Side-chain changes in an antibody Fv designed against an acetyltransferase

The target is an acetyltransferase from Pseudomonadota, with the sequence: MHIRAAKTNDVVKISELVTSLSHFYLTKSENELPEWFAQTLTHSAFLKRLESHEYSNFIYELDGEIIGYLAMKGNSHLFHLFVSEKHQGKGLSRALWEFATSVCISNTYTLRSSIYAIPVYRKFGFIESDTAGEKDGISFQPMELRV

The starting Fv, with heavy (H:) and light (L:) chains each numbered sequentially, is: VH: EVQLVESGGGLIQPGGSLRLSCAASGLTSDLPGLSWVRQAPGKGLEWVSVISLDGQAKYADSVKGRFTISRDNSKNTLYLQMNSLRAEDTAVYYCARYLLLDPSWGQGTLVTVSS VL: DIQMTQSPSSLSASVGDRVTITCQASQDVSFRLNWYQQKPGKAPKLLIYDADTLQTGVPSRFSGSGSGTDFTFTISSLQPEDIATYYCQQLLRYPRTFGQGTRLEIK

The predicted pose of the binder on its target:
């Protein structure tokens, strides 16, 4: 099986994956992240979430490489979903989501989407739950899925 | 590859109780996304229940309050406790896993509720 | 609960025919719709997930389309081994309800 719960020793590879994807979550006018968002992407932040009972962390592993990562906050909030750029378009985000929701069962799921990822989350069944916004140079679209 | 084997079916009178088991093999890790689906003789499929890895459950309205899904992660086994059985609960009960990478169904166990 | 209605309830066709089965949801289920094949005495088998995506190992003569409330399942050229009952299932909301099934027979 290619999907499993993340372990603390996965933190380096998770951080490498997320760093390689930084261009997907910046606005056109920003070359750096706001501090509140950047703090979520540090090695220590990933390690803290991997050790926390508040988060459920899943990785897609192929040939010893981590090519996908999904974190749930609680049972209902999709906190992070990252898929390797080389492997996008292969259903990995759907597979991670299906695995995560089979572990974390809730009545409603929520997330904040980047503008370009909205079509991905619409395929999962999410709909926009509020107007799109921007905070400190990061564009986002709140979305929800009632199940 | 994951294999699911149901057991515990049989003949029971209305008002009785029965516990079904679903044993999973072929994986060394926990099995999220386990569900019960039933099929009355000559009828269609009916979703019954699902349980998460951490024990959260959902049920069809037709069985709420009477059926309890549970799991023993140390044995890779899913259970369905069925109480206050009715004639309309007569069905083949399937254990199913809805993961896209490894969707699996057992072959079913027959429960007959008859006087 | 979201009700799933399949049409037709049963159908006979000849080998080589194009077969179409429809499934209608009582509420929008987005793309969260699976199609299953069930042969007599056997457990269901997943053919198509997310309305239009073919499961690994399933022959390419099977296909699906649609989103929202209206979904279509097609066998492009019917084969003798396709005798079965076909079910749709929505997976957006609990309970994850099935259609009533479509029984397919060969003439």

All structures and outcomes here are computed rather than measured, with the effect of each swap inferred from how a predicted interface is rated.

Step 1. L:L92R, in CDR-L3, ranks lower than the starting design. Neither version can be placed on the target with confidence, so there are no contacts to explain why a long, charged side chain fares worse than leucine. The starting design remains the parent sequence.

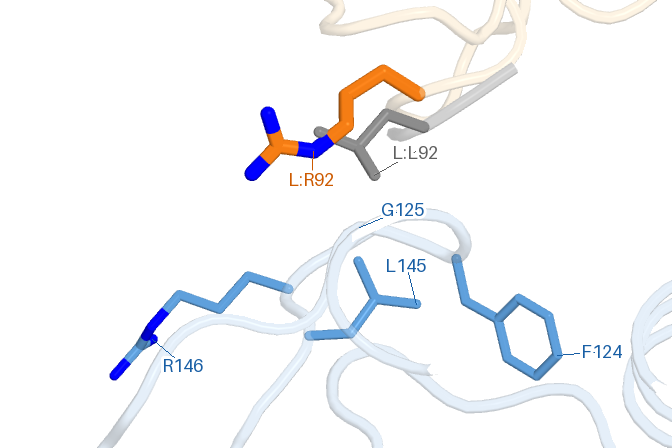
L:L92R is shown near target F124, G125, L145 and R146, with the old side chain gray, the new one orange and the target residues blue. Here and below, any dashes link polar atoms that lie close in one sampled model; only those that persist from model to model count as bonds in the text.

Step 2. H:S52D, in CDR-H2, improves predicted binding and is carried forward. The Fv now settles into a defined position, in which H:D52 lies against target V103 and I105 and forms a hydrogen bond to the I105 backbone. A short polar side chain plausibly suits this spot, where a target helix gives way to a loop and leaves backbone groups available.

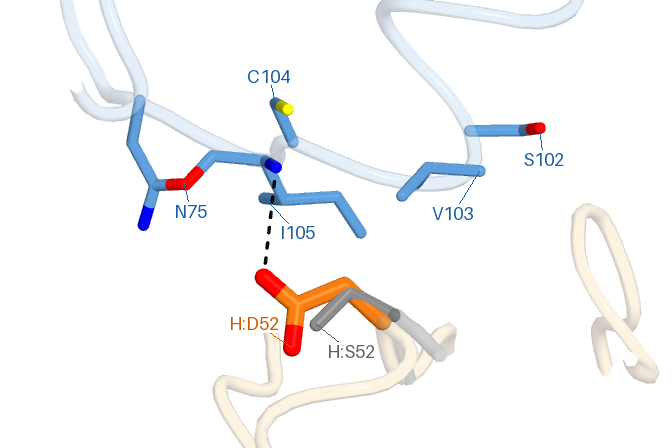
H:S52D is shown with target N75, S102, V103, C104 and I105.

Step 3. The neighbouring CDR-H2 swap H:I51L ranks far lower and is discarded. H:I51 only grazes target S102 and I105, yet with leucine the Fv loses its reliable placement. Such slight contacts do not explain the drop; the β-branched isoleucine may instead help to hold the loop in shape.

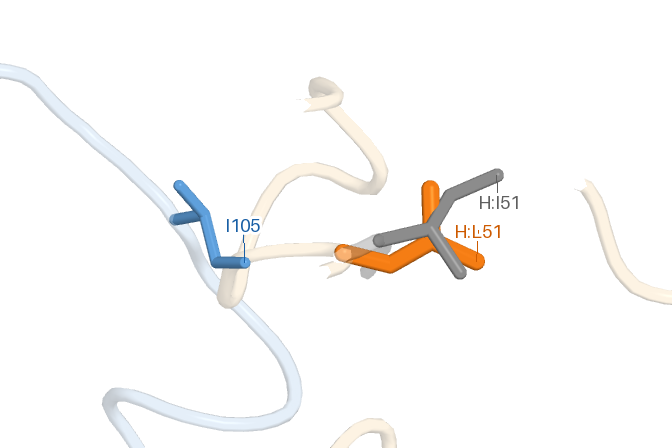
H:I51L is laid onto the earlier design's pose, beside target I105.

Step 4. H:L101F, in CDR-H3, underperforms badly in silico, and the parent sequence stands. Leucine nestles against target H2, I3 and Y60, whereas the phenylalanine variant yields no dependable complex. Both side chains are hydrophobic, so the likely problem is the size and rigidity of the ring.

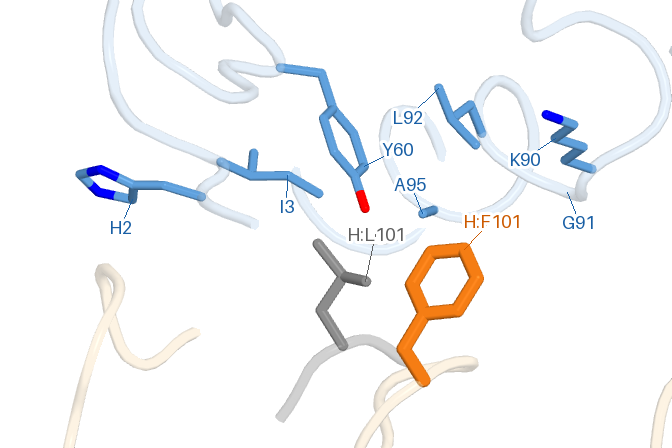
H:L101F is shown among target H2, I3, Y60, G91 and A95.

Step 5. H:L100I, also in CDR-H3, ranks higher and becomes the parent sequence. Leucine rests on target R94. Isoleucine keeps that contact and also meets E98, one turn along the same helix, while its backbone forms a hydrogen bond to E98. Moving the branch point closer to the main chain appears to seat the loop better without adding bulk.

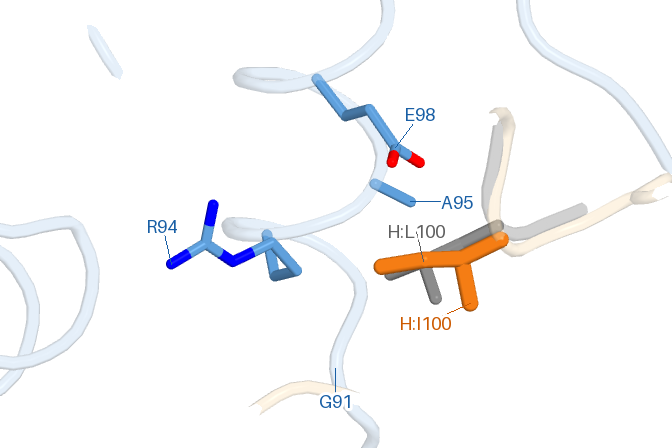
H:L100I is shown beside target G91, R94, A95 and E98.

Step 6. With H:L99Y, in CDR-H3, predicted binding is sharply reduced, so leucine stays. H:L99 lies against E98 and F99 on the target helix, and the tyrosine variant has no well-defined position. A longer aromatic side chain with a polar tip probably cannot reproduce the fit of leucine on this surface.

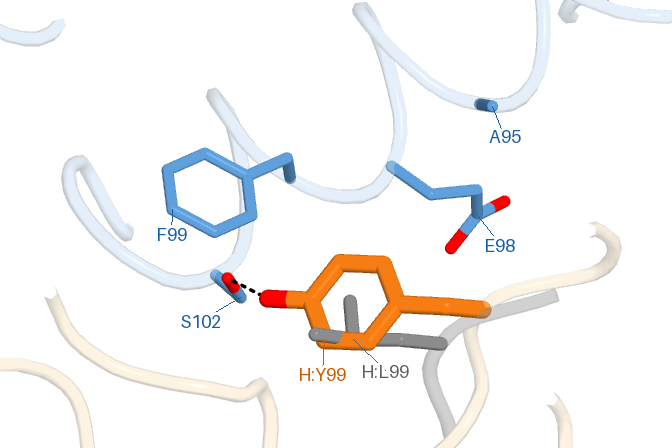
H:L99Y is shown with target A95, E98, F99 and S102.

Step 7. The CDR-H1 swap H:P32L ranks far below the parent sequence and is dropped. Proline fits against target F99, S102 and V103 at the end of the helix; with leucine, the placement of the Fv becomes uncertain. The proline ring offers a compact nonpolar surface and also restrains the backbone, and the loss of either property could account for the result.

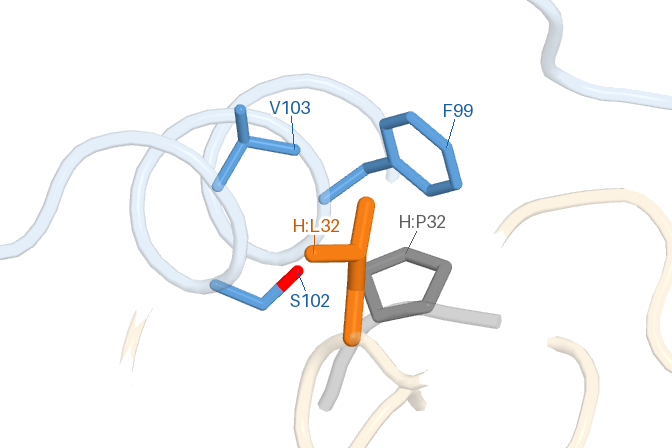
H:P32L is shown next to target F99, S102 and V103.

Step 8. H:D54K, a charge reversal in CDR-H2, leaves predicted binding essentially unchanged. Aspartate makes no persistent contact, while the longer lysine reaches target N75 and forms a hydrogen bond. Meanwhile H:P32 loses its contact with target V103, so the gain and the loss may cancel. The parent sequence is not updated.

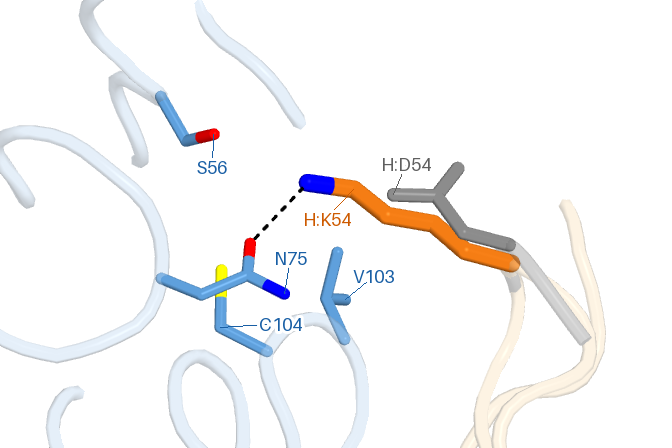
H:D54K is shown with target S56, N75, V103 and C104.

Step 9. H:Y98R, in CDR-H3, underperforms by a wide margin in silico and is not kept. Tyrosine only brushes target E98, and although arginine could in principle pair with that glutamate, the variant finds no convincing position. The direct contact is too small to explain this, which suggests that the ring helps to support the loop. A nearby opposite charge is evidently no guarantee of a gain.

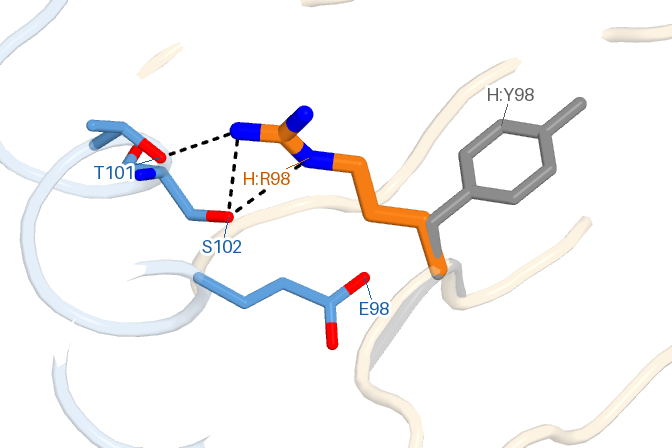
H:Y98R is shown near target E98, T101 and S102.

Step 10. L:L92S, in CDR-L3, ranks much lower, leaving the parent sequence as it is. In the parent complex, leucine meets target L145, a contact between two hydrophobic side chains. The serine variant cannot be placed reliably, probably because serine is too small and polar to cover that surface.

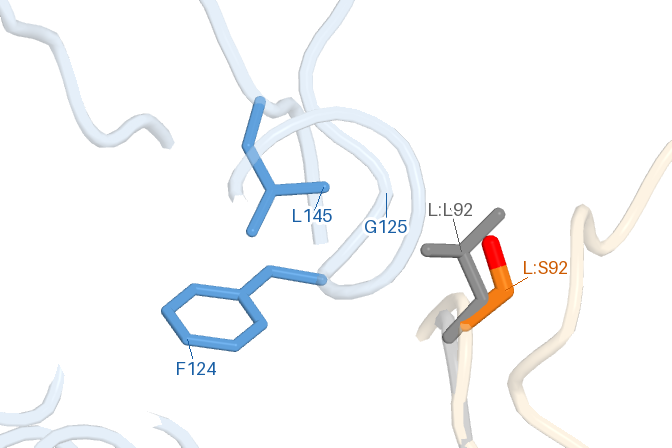
L:L92S is shown beside target F124, G125 and L145.

Step 11. The double swap H:S29D/H:D54K, in CDR-H1 and CDR-H2, outperforms the parent sequence in silico, and both changes are carried forward. Neither original residue touches the target consistently. H:D29 now makes glancing contact with target H2, I3 and R4, and H:K54 again forms a hydrogen bond to target N75. Since H:D54K alone is neutral in step 8, the gain seems to need H:D29, either by itself or together with the lysine. Attraction to the positive target R4 is a possible reason, although no salt bridge is seen.

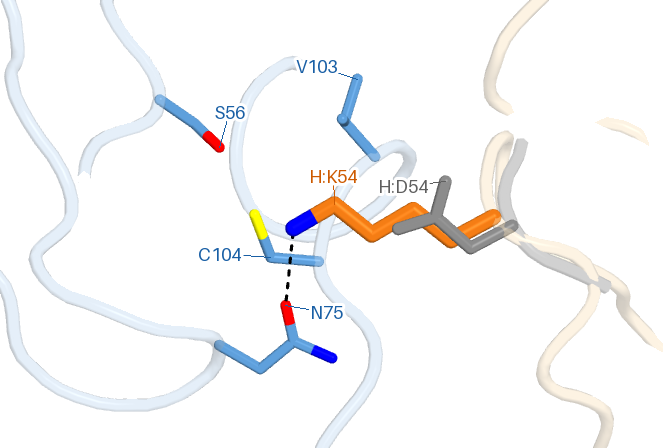
The H:D54K half of the double swap is shown with target S56, N75, V103 and C104.

Step 12. Predicted binding is greatly reduced by H:L34M, in CDR-H1, and leucine is retained. Neither side chain makes lasting contact with the target, so the interface offers no explanation. This position usually points into the core of the heavy domain, where a more flexible methionine might disturb the loops above it.

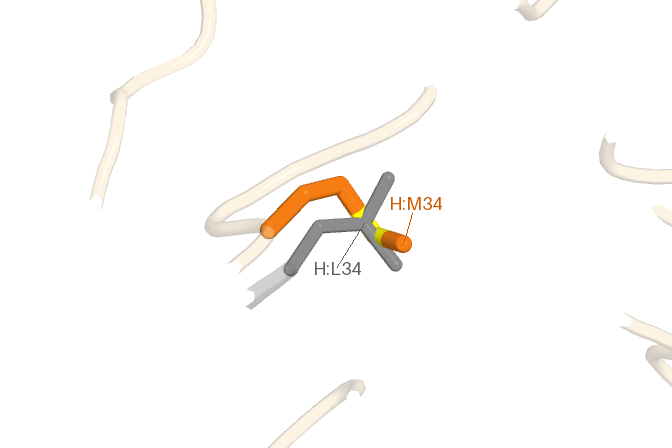
H:L34M is shown with no target residue close enough to be drawn.

Step 13. H:L99V, in CDR-H3, ranks far lower and is set aside. The contacts of leucine with target E98 and F99 give way to a complex with no settled geometry. Valine is hydrophobic but shorter and β-branched, and it may not reach the helix. Together with step 6, this implies a narrow preference for the size and shape of leucine.

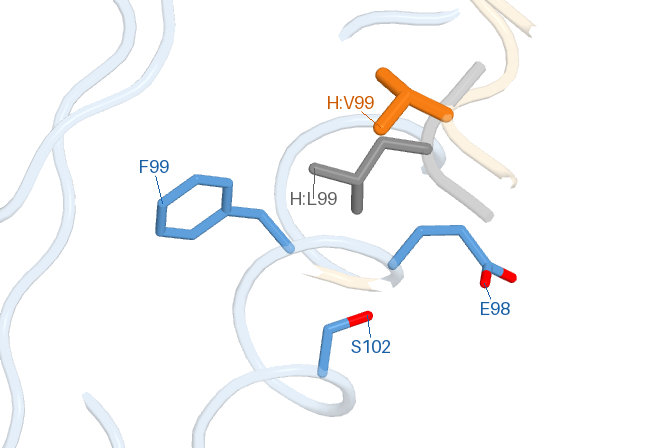
H:L99V is shown with target E98, F99 and S102.

Step 14. H:D52S, which restores the original CDR-H2 residue, ranks higher and gives the new parent sequence. Serine still touches target V103 and I105, but its hydrogen bond goes to the backbone of V103 instead of I105. Its neighbours adjust too: H:L53 gains a main-chain hydrogen bond with the backbone of target S102, and H:K54 trades its bond to target N75 for one to S56 while settling against V103. The smaller, uncharged residue may let the loop fit more closely. Because aspartate outranks serine in step 2, the preference appears to depend on the swaps adopted in between.

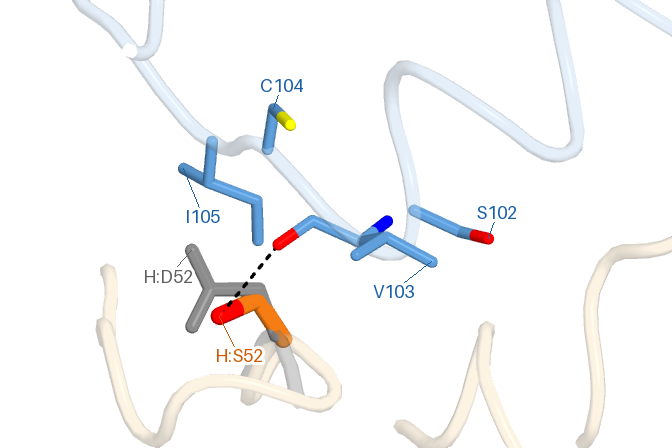
H:D52S is shown beside target S102, V103, C104 and I105.

Step 15. L:L92Y, in CDR-L3, ranks about level with the parent sequence and is not adopted. Tyrosine preserves the contact with target L145 and adds one with G125, to no clear benefit. Set against the serine and arginine variants, this suggests that a sizeable, uncharged side chain with a hydrophobic face is sufficient here.

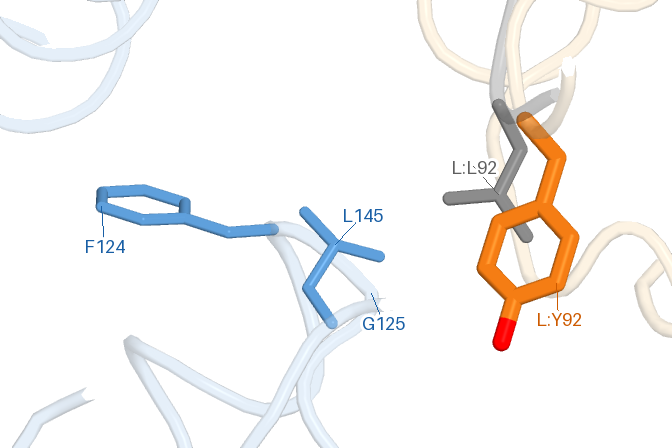
L:L92Y is shown with target F124, G125 and L145.

The best design overall comes from step 14 and differs from the start by H:S29D/H:D54K/H:L100I. It ranks far higher than the starting design, and its interface is predicted with moderate confidence. Its sequence is: VH: EVQLVESGGGLIQPGGSLRLSCAASGLTDDLPGLSWVRQAPGKGLEWVSVISLKGQAKYADSVKGRFTISRDNSKNTLYLQMNSLRAEDTAVYYCARYLILDPSWGQGTLVTVSS VL: DIQMTQSPSSLSASVGDRVTITCQASQDVSFRLNWYQQKPGKAPKLLIYDADTLQTGVPSRFSGSGSGTDFTFTISSLQPEDIATYYCQQLLRYPRTFGQGTRLEIK

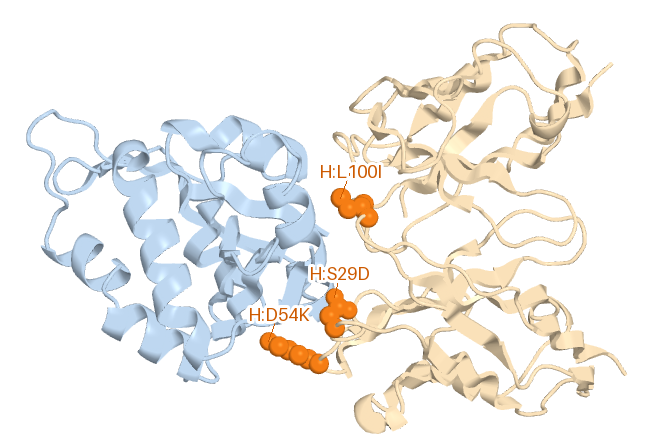
The whole final complex is shown with the target pale blue, the binder pale orange and the side chains that differ from the start as orange spheres.

The predictions favor a binder that covers the target helix from R94 to V103 with closely fitted nonpolar side chains. H:P32 meets target F99, S102 and V103, H:L99 meets E98 and F99, and H:L101 lies among I3, Y60 and A95. Isoleucine is preferred to leucine at H:100, where the backbone also bonds to target E98.

At the end of that helix and in the following loop, the favored design combines hydrogen bonds with packing around target V103 and I105. The small H:S52 and the main chain of H:L53 bond to the target backbone, while the longer H:K54, H:Q56 and H:K58 reach target S56, N75 and N107, respectively. An acidic H:D29 is favored in the company of H:K54. In the light chain, L:92 suits leucine or tyrosine against target L145. L:D50 forms a salt bridge with target R94, L:S30 and L:F31 meet R122 and K123, and L:R93 and L:Y94 cover R146 and V147. These last light-chain residues, like H:L53, H:Q56 and H:K58, are not tested by any swap.

The predictions argue against tyrosine or valine at H:99, phenylalanine at H:101, leucine at H:32, and serine or arginine at L:92. They also favor keeping H:L34, H:I51 and H:Y98, which make little or no contact with the target but where each replacement tried sharply reduces predicted binding.